Scientist: The target is a protease complex subunit PrcB family protein from Brevibacillus: MVEMGTLSAEEKAFVNQAKMTTGIHRMGNLYVIARGAVPNPGYGIRIVKQEMSAEQLKVYVQLTSPEPGRMYPQVIAYPYVVGRAELAPYTTIQFIDVKTGKMLFQE

The starting nanobody, numbered sequentially along its chain, is: DVQLVESGGGVVQPGGSLRLSCVASGYPLSSLYMGWYRQAPGKEREKVAHILTDGTPNYADSAKGRFTISRDESKNTVYLQMNSLRPEDTAAYYCRATSFETLRAYWGQGTLVTVSS

Predicted starting complex, target first:
Amino acid sequence: MVEMGTLSAEEKAFVNQAKMTTGIHRMGNLYVIARGAVPNPGYGIRIVKQEMSAEQLKVYVQLTSPEPGRMYPQVIAYPYVVGRAELAPYTTIQFIDVKTGKMLFQE
Amino acid sequence: DVQLVESGGGVVQPGGSLRLSCVASGYPLSSLYMGWYRQAPGKEREKVAHILTDGTPNYADSAKGRFTISRDESKNTVYLQMNSLRPEDTAAYYCRATSFETLRAYWGQGTLVTVSS
């Protein structure tokens, strides 16, 4: 996990722009996993674990939803996570929903 | 499951216009991030445009000034208005949706656009 205080000014600008669009965004070794615009702050995202094998890094992500029956402010939020990954050549990175085992941004 | 059905493709001369439609079912548009991609023969699929849930559009450089993405929530439909078409715009055009609830992505079957004289 990378704290915002450890990012350069260029990296901070990248994160602030990238978080607004759903998807996986990369600048160098910096990754932003953005849920995009959500209708209230009850939607969240966090990295819960990572697994490295020979040629693959799997990053497990938890997507949280508003708790049924709980009230939330009616403001748009932009949930995201930021991380750094130093990958060797031919190493892939996968982002996986920990609950379903399915890759994010795929069918 | 989300299903996406594209329409509006066809054959048009250079300088012409076409309007593509993508009808979504299974989720309301308010739950979906929508975009248009295209794939020309022998090339990789590329993003053309997307529209955020607040209506803010974003365009690839090749589309800026010529294409307009829009949506009509009452018809659960996203449009791509393509003006000043060029032969290099010839491609299969695909609608893509991403659910903000699951972050799963879905593709339509595509609609063919041919720009030739």

Colleague: All structures and outcomes here are computational predictions, plausible estimates rather than measured results.

Scientist: What happens with binder Tyr33 to Leu in CDR1 and Arg104 to Thr in CDR3?

Colleague: That mutant ranks lower, so the start remains the baseline. Tyr33 lies against target Thr22 and Gly36 and hydrogen-bonds to the backbone of Arg35 and Ala37, which leucine's side chain cannot do. Arg104 touches target Lys102, but removing that like-charge pairing doesn't rescue the mutant, whose placement is uncertain.

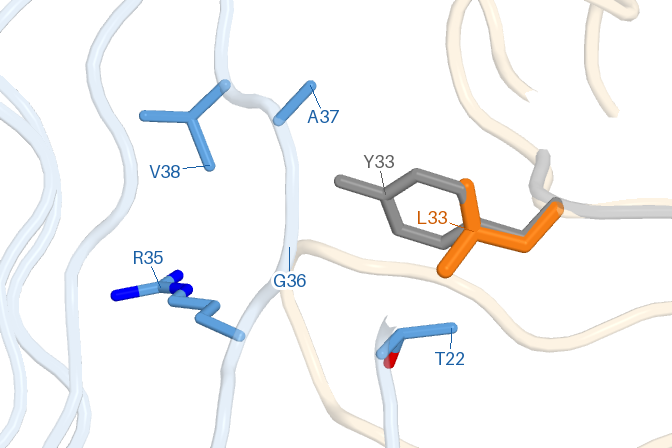
Tyr33 to Leu, overlaid on the baseline pose near target Thr22 and Arg35, with the old side chain gray, the new orange and the target blue. Here and below, any dashes link polar atoms that lie close in one sampled model; the text counts only contacts that most of the models share.

Scientist: And Thr98 to Val, Arg104 to Gly and Ala105 to Ile, all in CDR3?

Colleague: They are predicted to weaken binding. In the baseline, Thr98 and Ala105 both meet target Phe105, and Ala105 pairs its backbone with target Gln106 and Glu107. Isoleucine might crowd that pairing and glycine loosen the loop, but the new contacts are unclear.

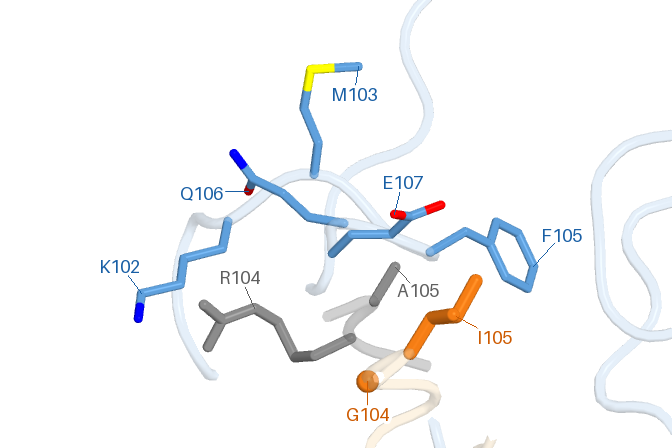
Ala105 to Ile and Arg104 to Gly near target Lys102, Phe105 and Gln106.

Scientist: How about Arg96 to Val, Thr102 to Lys and Leu103 to Glu?

Colleague: The mutant falls far behind in the prediction, with no dependable binding position. Binder Thr102 only grazes the target, but Arg96 hydrogen-bonds to target Phe105's backbone, and Leu103 nestles among target Arg35, Leu63, Leu104 and Phe105. Putting a charge into that largely greasy patch is probably costly.

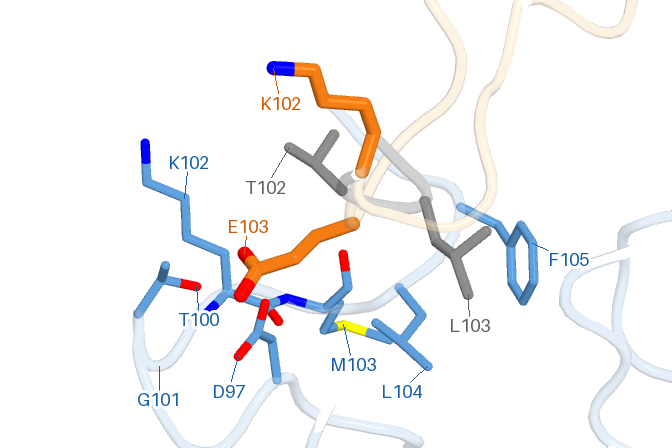
Leu103 to Glu and Thr102 to Lys, overlaid on the baseline pose near target Leu104 and Phe105.

Scientist: What about Phe100 to Lys with Tyr106 to Trp?

Colleague: That pair ranks much lower and cannot be placed reliably. The binder's Phe100 ring covers target Val38, Pro39 and Tyr43, a surface that a flexible, charged lysine presumably suits poorly. Tyr106 rests against target Glu107, and its replacement may also contribute.

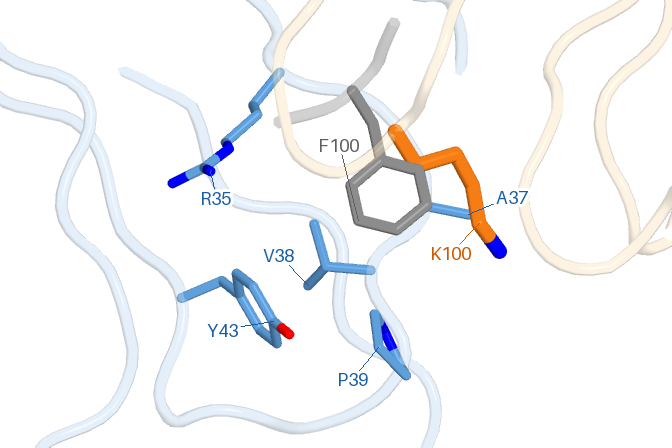
Phe100 to Lys beside target Val38, Pro39 and Tyr43.

Scientist: Suppose we combine Leu32 to Phe, Tyr33 to Gly and, in CDR2, Asn58 to Thr.

Colleague: Predicted binding diminishes sharply, and the pose is unresolved. Binder Leu32 and Asn58 have no consistent target contacts, so I suspect glycine, which removes the whole ring from beside target Thr22.

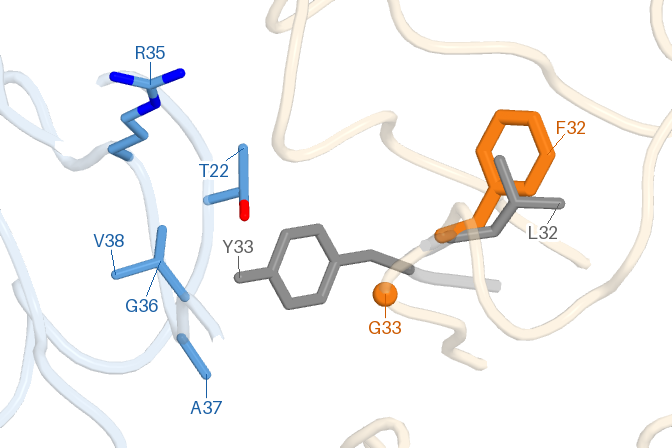
Tyr33 to Gly and Leu32 to Phe near target Thr22 and Gly36.

Scientist: What of Thr53 to Val in CDR2, with Leu103 to Phe and Arg104 to Phe?

Colleague: This mutant is predicted to bind far more weakly. Binder Thr53 only brushes target Ala37, whereas Leu103 is well surrounded and pairs its backbone with target Phe105. A rigid ring may fit there badly despite being hydrophobic, though no trustworthy pose confirms it.

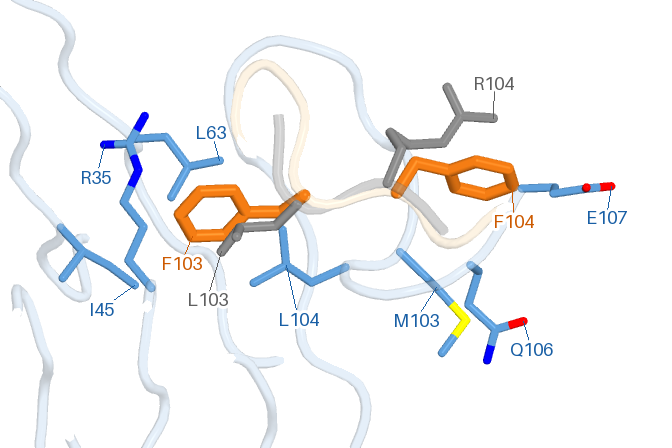
Leu103 to Phe and Arg104 to Phe, overlaid on the baseline pose near target Arg35, Leu63 and Leu104.

Scientist: And Tyr33 to Arg with Phe100 to Tyr?

Colleague: It comes out behind in the prediction, its orientation unsettled. Tyrosine retains a ring for target Val38 and Pro39. Arginine replaces a ring with a positive charge near target Arg35, making it the likelier cause.

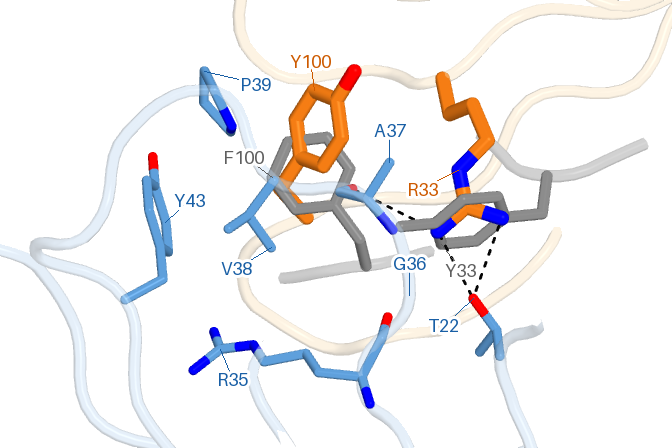
Phe100 to Tyr and Tyr33 to Arg near target Arg35, Val38 and Pro39.

Scientist: What if Phe100 to Tyr comes with Arg96 to Lys and Glu101 to Asp?

Colleague: The mutant ranks far lower, without a reliable pose. Charges are preserved, but shapes change. Lysine may miss Arg96's bond to target Phe105, and the shorter aspartate might disturb the loop where Glu101's backbone bonds to target Arg35.

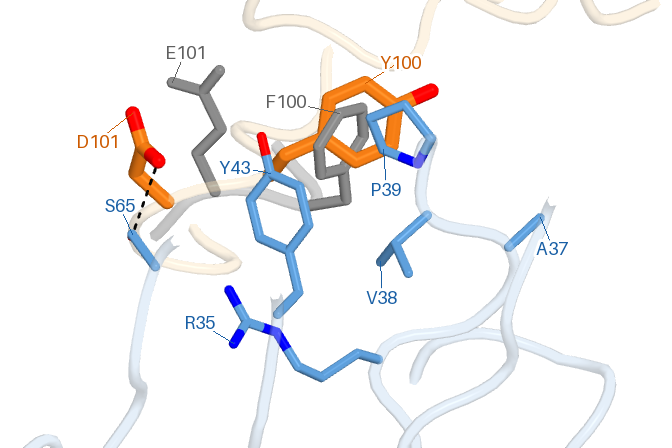
Phe100 to Tyr and Glu101 to Asp near target Arg35 and Tyr43.

Scientist: How does Tyr33 to Phe with Thr98 to Val fare?

Colleague: It is predicted to strengthen binding and becomes the baseline. Phe33 gives up tyrosine's hydrogen bonds and sits against target Thr21 and Thr22, while Val98 keeps threonine's contacts with target Thr22 and Phe105. Each mutation swaps out a hydroxyl while roughly preserving shape, so nonpolar contact may matter more here, though neither earns the credit alone.

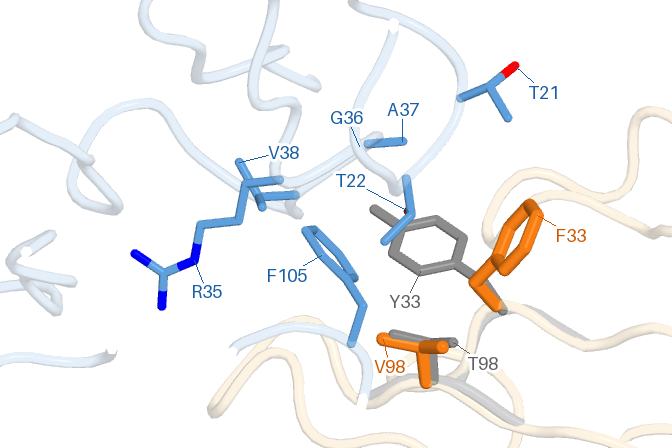
Tyr33 to Phe and Thr98 to Val near target Thr21, Thr22 and Phe105.

Scientist: From there, what about Leu52 to His, Asn58 to Thr and Phe100 to Tyr?

Colleague: This ranks higher, and all three carry into the new baseline. His52 touches target Thr21 as leucine did, and Thr58 still has no regular contact. Tyr100 keeps the same ring contacts and backbone bond to target Arg35, while binder Ala105 loses its pairing with target Gln106. These contacts don't explain the gain, but Tyr100's earlier setbacks may reflect its accompanying mutations.

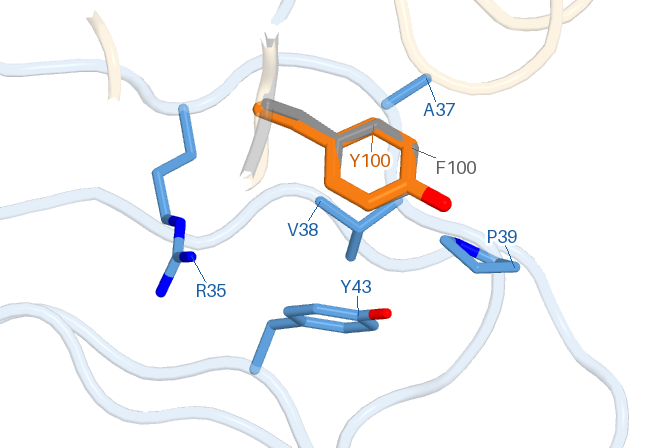
Phe100 to Tyr beside target Arg35, Val38, Pro39 and Tyr43.

Scientist: And Thr53 to Ile with Ala105 to Thr?

Colleague: Predicted binding weakens greatly. In this baseline Thr53 hydrogen-bonds to target Ala37's backbone, which isoleucine merely touches. Thr105 gains a bond to target Phe105's backbone, but binder Arg96 loses its own, and Glu101 loses a bond to target Tyr43. The new bond apparently cannot repay those losses.

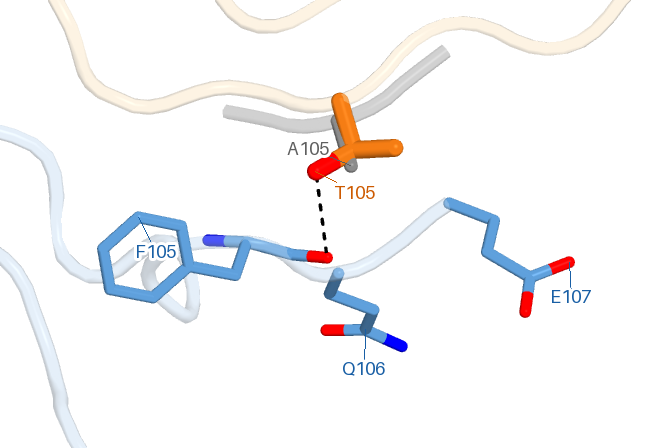
Ala105 to Thr near target Phe105, Gln106 and Glu107.

Scientist: What about Arg104 to Val, Ala105 to Tyr and Tyr106 to Phe?

Colleague: They come out far behind in the prediction. Val104 only skims the target, Phe106 loses a faint contact, and Tyr105 spreads across target Phe105 and Gln106. Binder Trp107 gains a hydrogen bond to target Glu107, but Arg96's bond to target Phe105 and Glu101's to target Arg35 disappear. Added bulk may displace the loop.

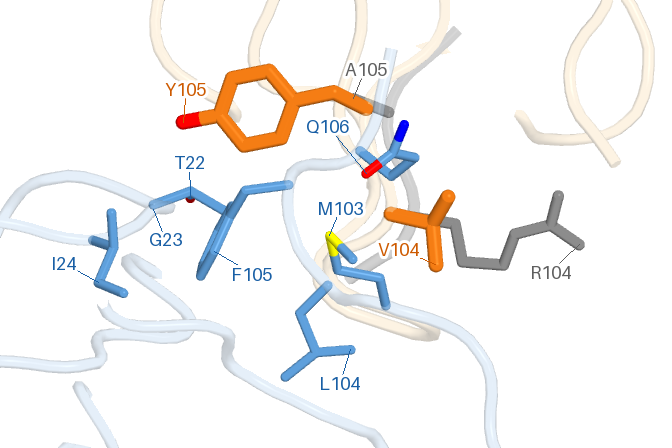
Arg104 to Val and Ala105 to Tyr near target Met103, Phe105 and Gln106.

Scientist: How about Phe33 to Asn, Asp54 to Met and Tyr100 to Val?

Colleague: The mutant ranks much lower. Asn33 hydrogen-bonds to target Thr22, and Met54 meets target Pro39 and Ile76 where aspartate made little contact. However, Val100 no longer reaches Pro39, and binder Thr53, Arg96 and Glu101 lose their bonds to target Ala37, Phe105 and Tyr43, respectively. Removing both rings plausibly unsettles the wider interface.

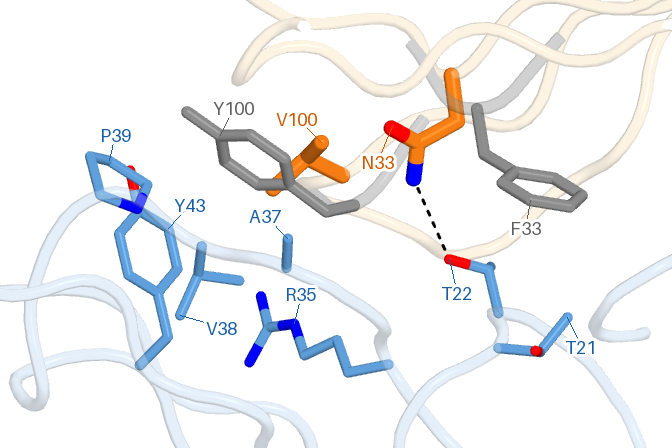
Tyr100 to Val and Phe33 to Asn near target Thr22, Val38 and Pro39.

Scientist: And His52 to Ile, Arg96 to Ile and Arg104 to Leu?

Colleague: That mutant is predicted to bind much more weakly, with its placement in doubt. Isoleucine might still touch target Thr21, but cannot reproduce Arg96's side-chain hydrogen bond. Removing the like charge beside target Lys102 again brings no rescue.

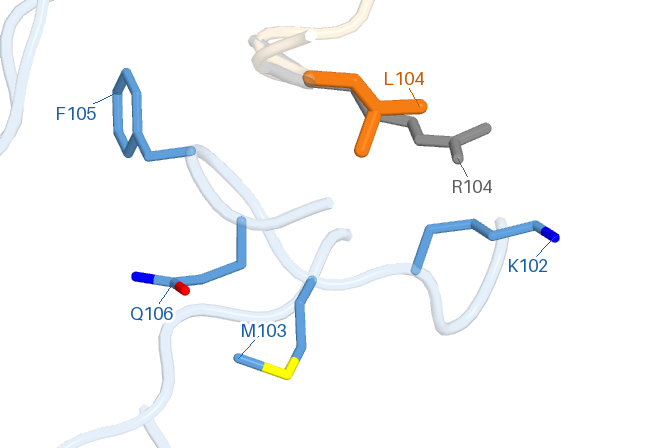
Arg104 to Leu, overlaid on the baseline pose near target Lys102 and Met103.

Scientist: What do Tyr100 to Asp and Tyr106 to Phe do?

Colleague: They are predicted to diminish binding heavily, leaving no clear pose. Binder Tyr106 only grazes target Glu107, so the likelier problem is a small, charged aspartate facing target Val38, Pro39 and Tyr43.

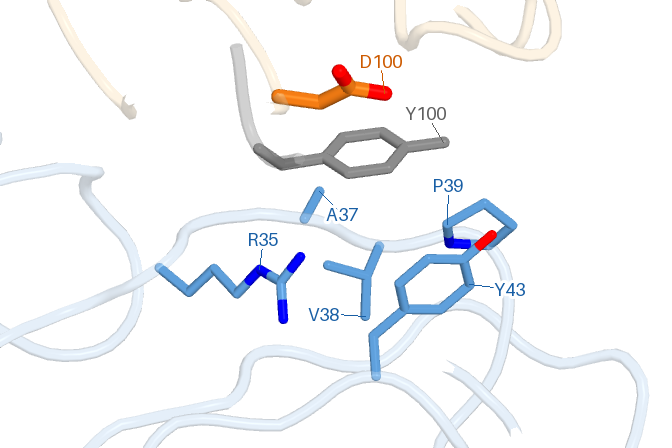
Tyr100 to Asp beside target Val38, Pro39 and Tyr43.

Scientist: And Val98 to Leu with Ala105 to Phe?

Colleague: This ranks far below the baseline. Both binder positions already touch target Phe105, so enlarging them together may overcrowd it, although the new arrangement is too uncertain to tell.

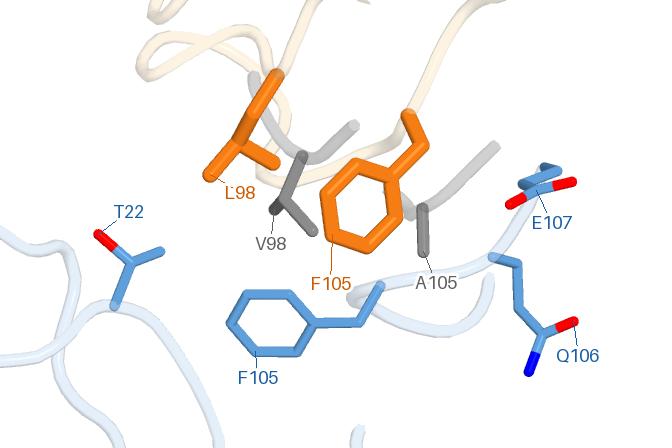
Ala105 to Phe and Val98 to Leu near target Thr22 and Phe105.

Scientist: Which design comes out best overall?

Colleague: The one carrying Tyr33 to Phe, Leu52 to His, Asn58 to Thr, Thr98 to Val and Phe100 to Tyr. It ranks far above the start, with a confidently predicted interface: DVQLVESGGGVVQPGGSLRLSCVASGYPLSSLFMGWYRQAPGKEREKVAHIHTDGTPTYADSAKGRFTISRDESKNTVYLQMNSLRPEDTAAYYCRAVSYETLRAYWGQGTLVTVSS

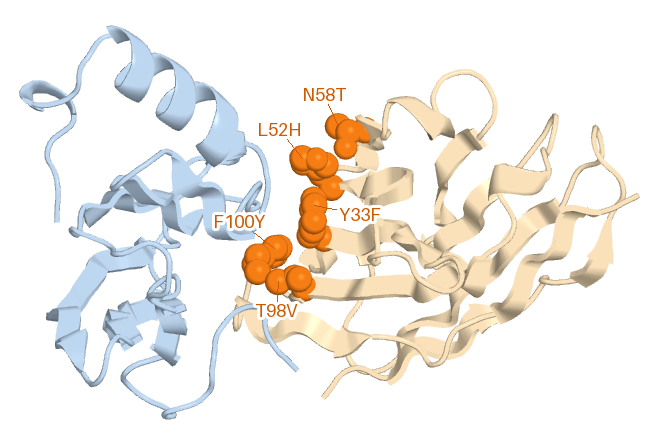
The final complex, with the target pale blue, the binder pale orange and the changed side chains as orange spheres.

Scientist: So what does this target want from a binder?

Colleague: The predictions favor aromatic rings at binder positions 33 and 100: phenylalanine against target Thr21 and Thr22, and tyrosine over target Val38, Pro39 and Tyr43. Around target Phe105 they favor modest nonpolar side chains, namely Val98, Leu103 and Ala105, with Leu103 also pairing backbones. The favored design has His52 beside target Thr21 and keeps hydrogen bonds from Thr53 to target Ala37, Arg96 to target Phe105, and Glu101 to target Arg35 and Tyr43.

They argue against charges at binder positions 33, 100 and 103, loss of either ring, extra bulk at 105 and replacing Arg96. Every mutant lacking Arg104 also ranks lower, despite its like-charged neighbor. Since the mutations always come in groups, each single-position preference remains an inference.